Editing a minibinder against a bacterial ABM domain-containing protein

The target is a bacterial ABM domain-containing protein: MVKVALLVRLEAKPGKVAEVEDFLRGGLPLVQEEPDTTAWFALRLGPQSFGIFDAFDSEMGLQAHMAGKVAAALMEHAGELFSEPPQIERLEVLAAKLPADDEDEAL

The starting minibinder is: QEPYSSDEYIRELQEFLRWYWEKNKDLEDDDDDDDDDDEEAILARNRRELKQFMRRMRRRFRLALRQLQQ

Every structure here is computed, and each verdict on binding comes from assessing those models rather than from a measurement.

The first candidate makes two binder edits, Y9->L and E28->Y, and is predicted to be beneficial. Both sit in helix 1. L9 keeps the contact with target Q63 and adds M66, while Y28 lies against target G79 as well as E80. Binder K25 gains a backbone hydrogen bond to target K13, and binder W21 loses target G79. Removing a negative charge beside E80 plausibly helps, though the edits are not tested separately. This becomes the running best.

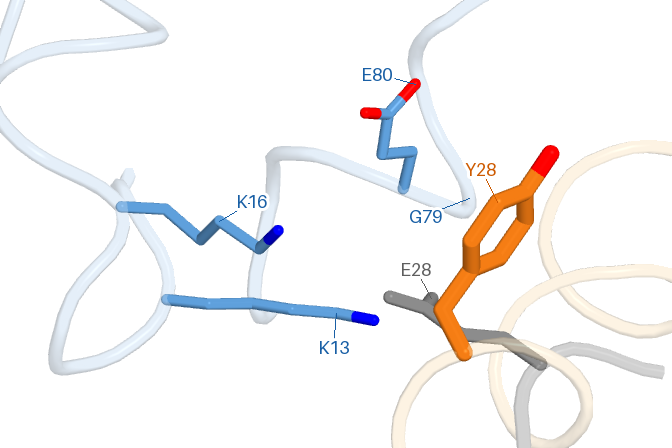
E28->Y near target K13, K16, G79 and E80, with the old side chain gray, the new one orange and target residues blue. Only one of the repeated predictions is pictured each time, with dashes for its possible hydrogen bonds; only those that persist from model to model count as bonds in the text.

A64->N, in helix 2, is predicted to be beneficial and is kept. Alanine only grazes target M60 and Q63, whereas asparagine rests against M60 and hydrogen bonds to Q63. A somewhat longer, polar side chain seems to suit this spot, even though binder I10 loses contact with target I88.

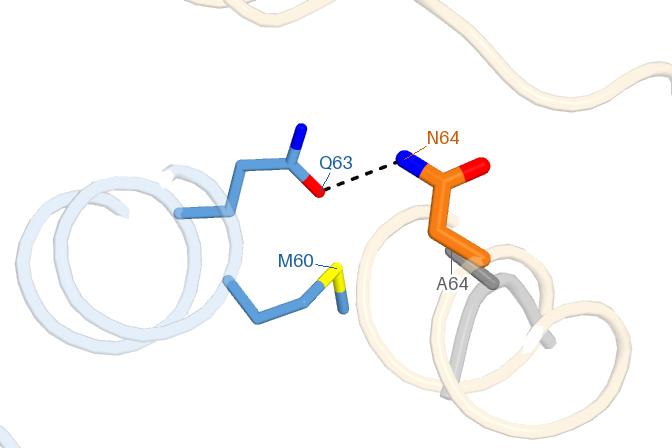
A64->N beside target M60 and Q63.

Pairing S6->A with F53->R is predicted to be strongly deleterious, so the running best stands. In helix 1, alanine lacks the hydroxyl that hydrogen bonds to target E59 and Q63. In helix 2, arginine gives up the ring's contact with target M75 and finds no stable partner. Binder Y20 also leaves target M75 and E76. Either the polar or the hydrophobic loss could account for the result.

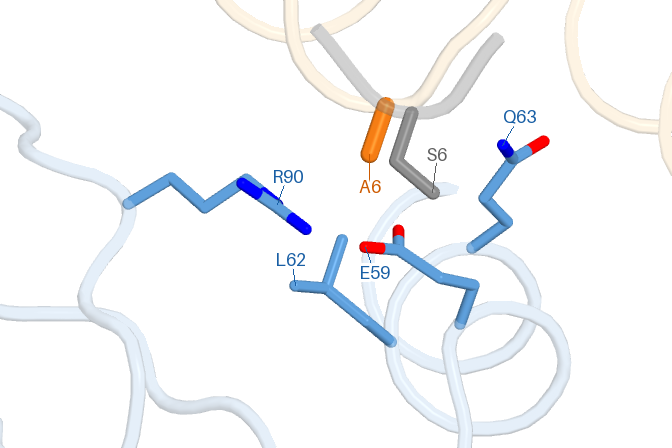
S6->A with target E59, L62, Q63 and R90.

The next candidate, L9->Y with Y28->E, restores two starting residues and is predicted to be deleterious. Y9 touches target Q63 and M66 just as leucine does, but E28 loses target G79 and E80 and only brushes K16. That points toward position 28 without proving it. L9 and Y28 stay.

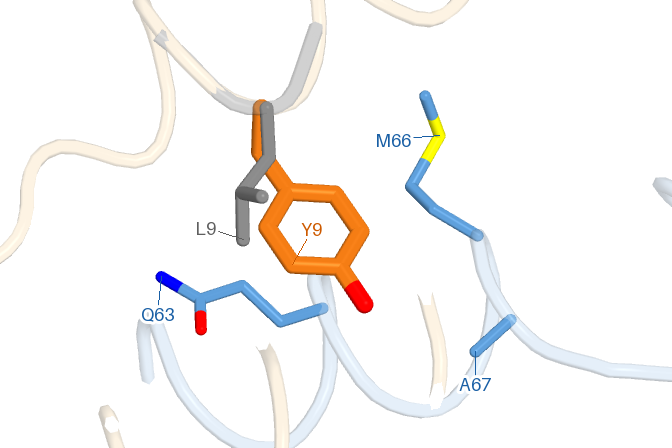
L9->Y next to target Q63, M66 and A67.

For L50->G, in helix 2, the prediction is strongly deleterious, and the edit is dropped. Leucine covers target M75 and E76, while glycine hardly reaches M75. Binder L13 also loses target M75, and binder L17 loses target P86. Glycine probably leaves a hole in the hydrophobic cluster, and its flexibility may weaken the helix.

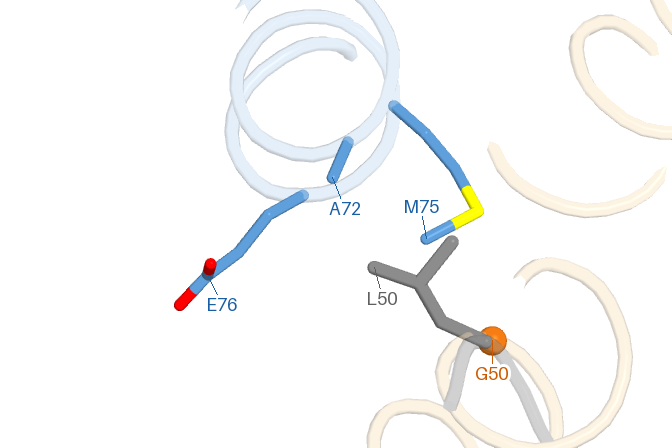
L50->G opposite target A72, M75 and E76.

L13->F, in helix 1, is predicted to be beneficial. Phenylalanine keeps leucine's contacts with target M66, M75 and I88 and extends to A71. The ring appears to fill this nonpolar patch more completely, although binder M54 no longer meets target M75. F13 joins the running best.

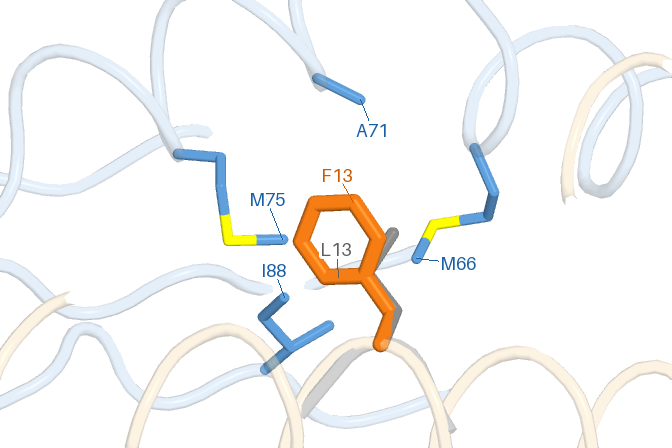
L13->F among target M66, A71, M75 and I88.

D36->N comes out neutral in the prediction and is not carried forward. Neither side chain makes a lasting target contact from this loop between the helices, so removing the charge has little to act on.

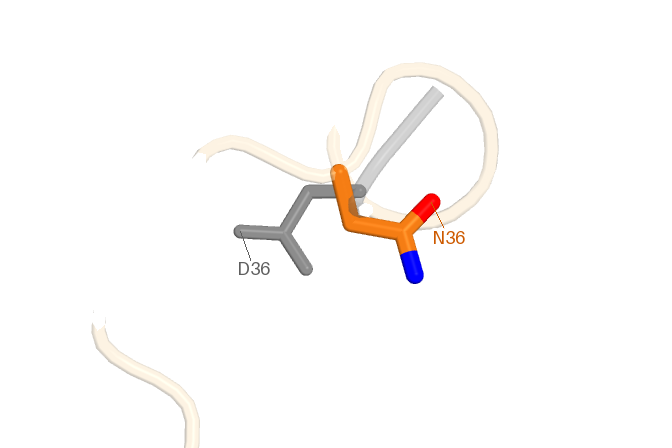
D36->N, with no target residue near enough to draw.

Together, D7->Q and W21->L in helix 1 are predicted to be strongly deleterious. Q7 loses the salt bridge to target R90. L21 still meets target A78, E84 and P85 and adds G79, but loses S83 and the hydrogen bond to the F82 backbone, for which a leucine side chain has no donor. Binder F13 also slips off target A71 and I88. The cost cannot be divided between the edits, and neither is kept.

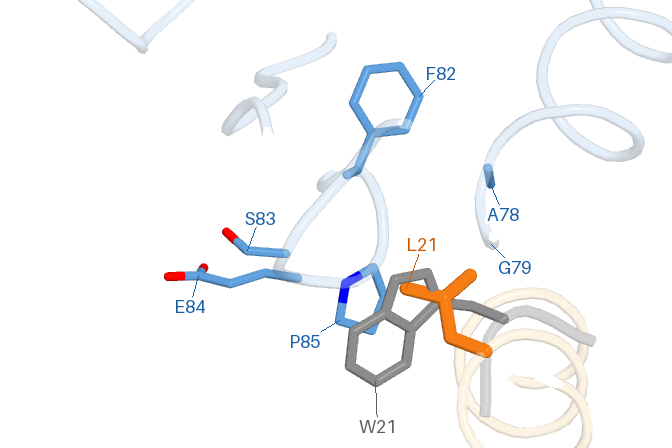
W21->L with target A78, G79 and F82 through P85.

A candidate carrying Y4->E and L68->M is predicted to be neutral, leaving the running best unchanged. In the N-terminal loop, position 4 loses its backbone hydrogen bond to target Q63. Near the end of helix 2, methionine sits against target M60 as leucine does, a conservative exchange of nonpolar side chains.

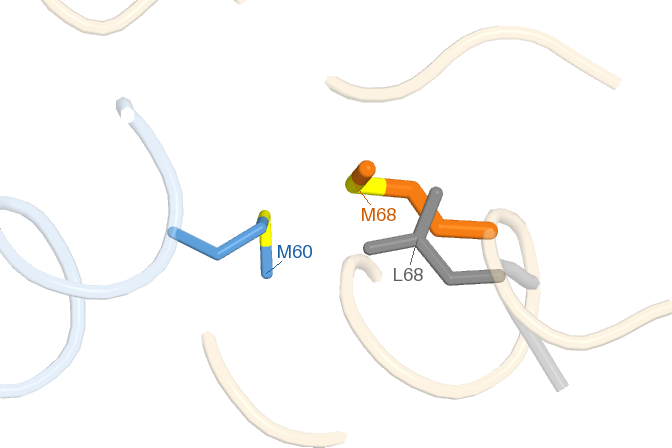
L68->M beside target M60.

On its own, Y4->V is predicted to be neutral and is set aside. The backbone hydrogen bond to target Q63 again fades to a marginal contact, which suggests that neither this bond nor the tyrosine ring contributes much.

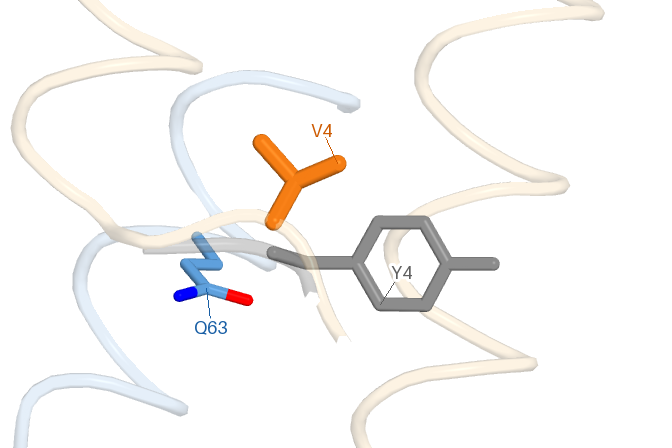
Y4->V near target Q63.

L17->F plus D30->K gives a strongly deleterious prediction and is discarded. In helix 1, L17 touches target M75 and P86, and phenylalanine adds L74, A78 and I88. Meanwhile binder M57 loses target M66 and A67, so the ring may be wedging the other helix away. Loop position 30 has no stable target contact before or after.

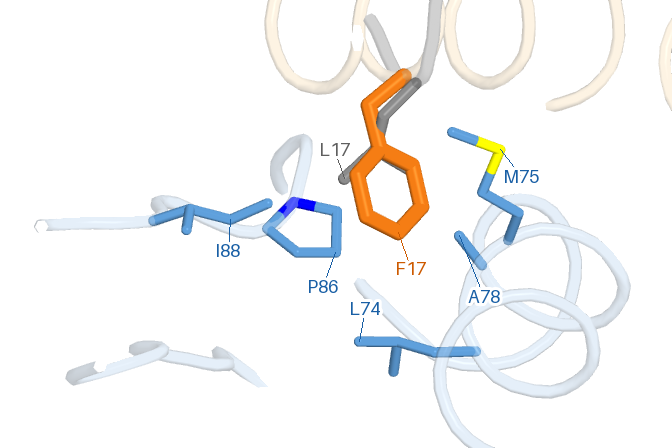
L17->F among target L74, M75, A78, P86 and I88.

Combined with K25->R instead, L17->F is predicted to be strongly deleterious, and the running best holds. The ring makes the same added contacts, and binder M57 again loses target M66. R25, in helix 1, also gives up the backbone hydrogen bond to target K13. As the shared edit, F17 is the likelier cause: touching more of the target need not mean fitting it better.

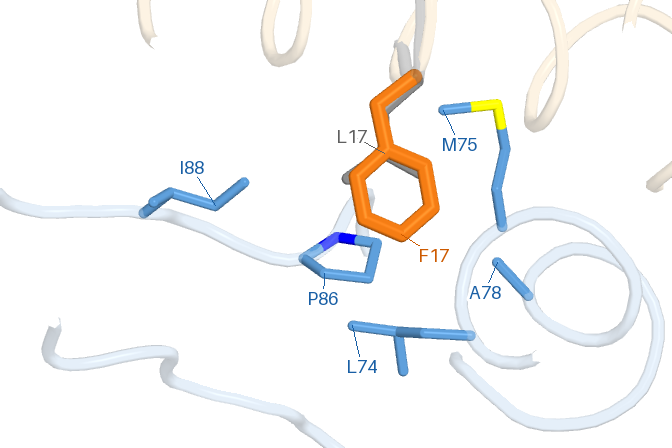
L17->F in this candidate, with target L74, M75, A78, P86 and I88.

Q14->T, in helix 1, is predicted to be neutral and is not adopted. The shorter threonine loses the hydrogen bonds to the backbone of target P86 and I88, and the salt bridge from binder D7 to target R90 goes too. The contacts do not explain why this costs so little.

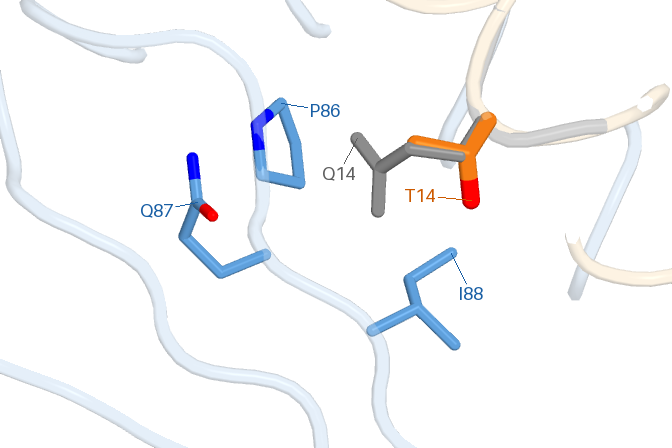
Q14->T alongside target P86, Q87 and I88.

The prediction for F61->L, in helix 2, is neutral, so F61 remains. Leucine holds target Q63 and A64 but loses M60, and binder R58 loses target A67. A smaller hydrophobic residue seems sufficient, perhaps because other binder residues still cover M60.

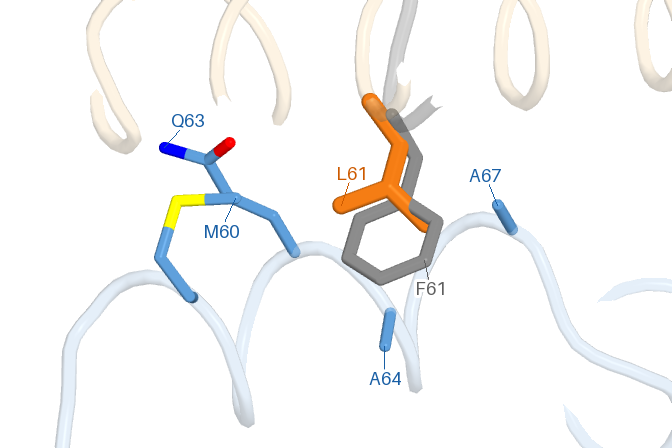
F61->L with target M60, Q63, A64 and A67.

R18->E and Y20->I, both in helix 1, are jointly predicted to be beneficial and enter the running best. E18 lies against target P85 as arginine does, while I20 keeps target M75 and lets go of E76. A compact nonpolar residue may suit the methionine, but no new contact explains the gain, and neither edit can be credited alone.

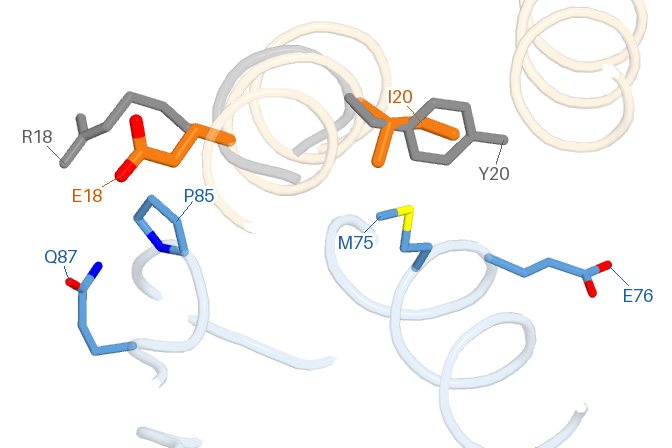
Y20->I and R18->E near target M75, E76, P85 and Q87.

The candidate with N24->D in helix 1 and Q67->L in helix 2 is predicted to be beneficial, and both edits are carried forward. Position 24 only skims target E76 and G79 in either form, and position 67 has no consistent target partner. Binder R47 stays against target E76 but loses the salt bridge. These contacts offer no clear reason for the improvement.

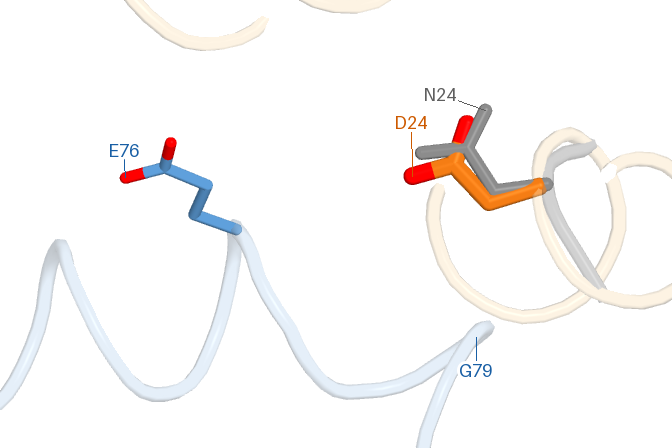
N24->D near target E76 and G79.

With L50->G and L63->N, both in helix 2, the predicted effect is deleterious, and neither is retained. G50 has only faint contact with target M75 and E76, and binder F13 loses target A71 and I88, despite some contacts gained elsewhere. Position 63 does not engage the target either way. The result agrees with the earlier loss from L50->G alone.

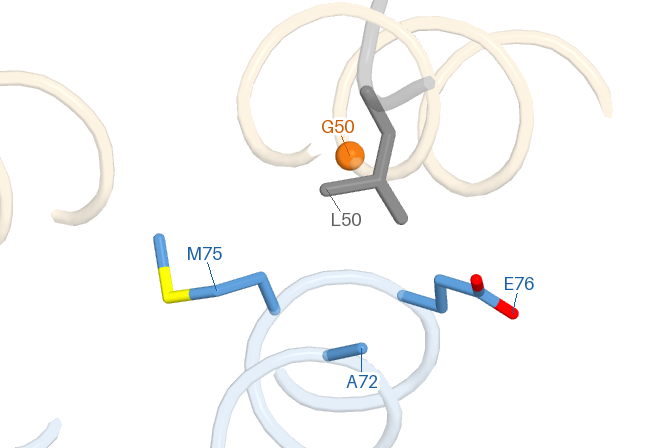
L50->G in this candidate, facing target A72, M75 and E76.

L17->Y is predicted to be strongly deleterious and is rejected. Tyrosine adds target L74, A78 and I88 and hydrogen bonds to the M75 backbone, yet binder F13 loses target A71 and I88, and binder I10 loses target L62. This single edit isolates position 17. As with phenylalanine, an aromatic ring here probably crowds other binder residues out of place.

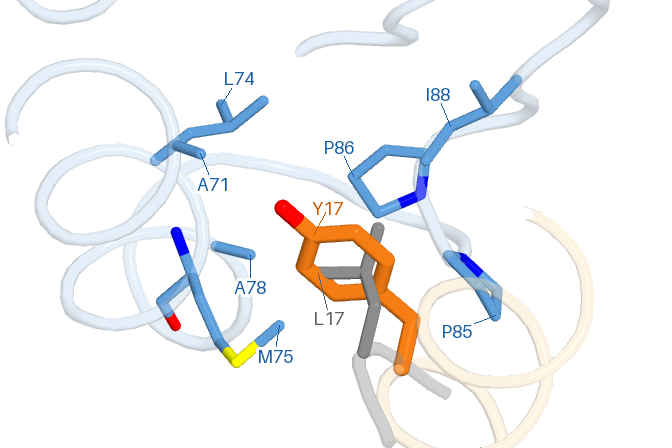
L17->Y among target L74, M75, A78, P86 and I88.

The overall best carries Y9->L, L13->F, R18->E, Y20->I, N24->D, E28->Y, A64->N and Q67->L. It has a confidently modelled interface and is predicted to be far better than the start.

Its sequence is: QEPYSSDELIREFQEFLEWIWEKDKDLYDDDDDDDDDDEEAILARNRRELKQFMRRMRRRFRLNLRLLQQ

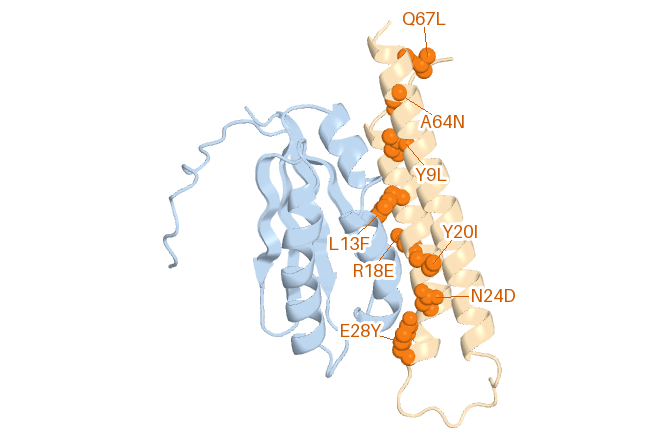
The final complex, with the target pale blue, the binder pale orange and side chains changed from the start as orange spheres.

The predictions favor a well-fitted hydrophobic cluster around target M75, built from binder F13, F16, L17, I20, L50 and F53. Size matters by position: phenylalanine is preferred at 13, leucine over an aromatic ring at 17, and leucine over glycine at 50. Toward the edges, they favor binder N64 hydrogen bonding to target Q63 and, together with L9, Y28 in place of an acid beside target E80.

Binder S6, with its hydroxyl toward target E59 and Q63, and W21, with its bond to the target F82 backbone, look worth preserving, as does F53, although each is changed only in a pair. Binder positions 4, 14, 36, 61 and 68 tolerate the replacements tried. What the models disfavor is overfilling position 17, hollowing out position 50 and, less certainly, putting a charge into the cluster around target M75.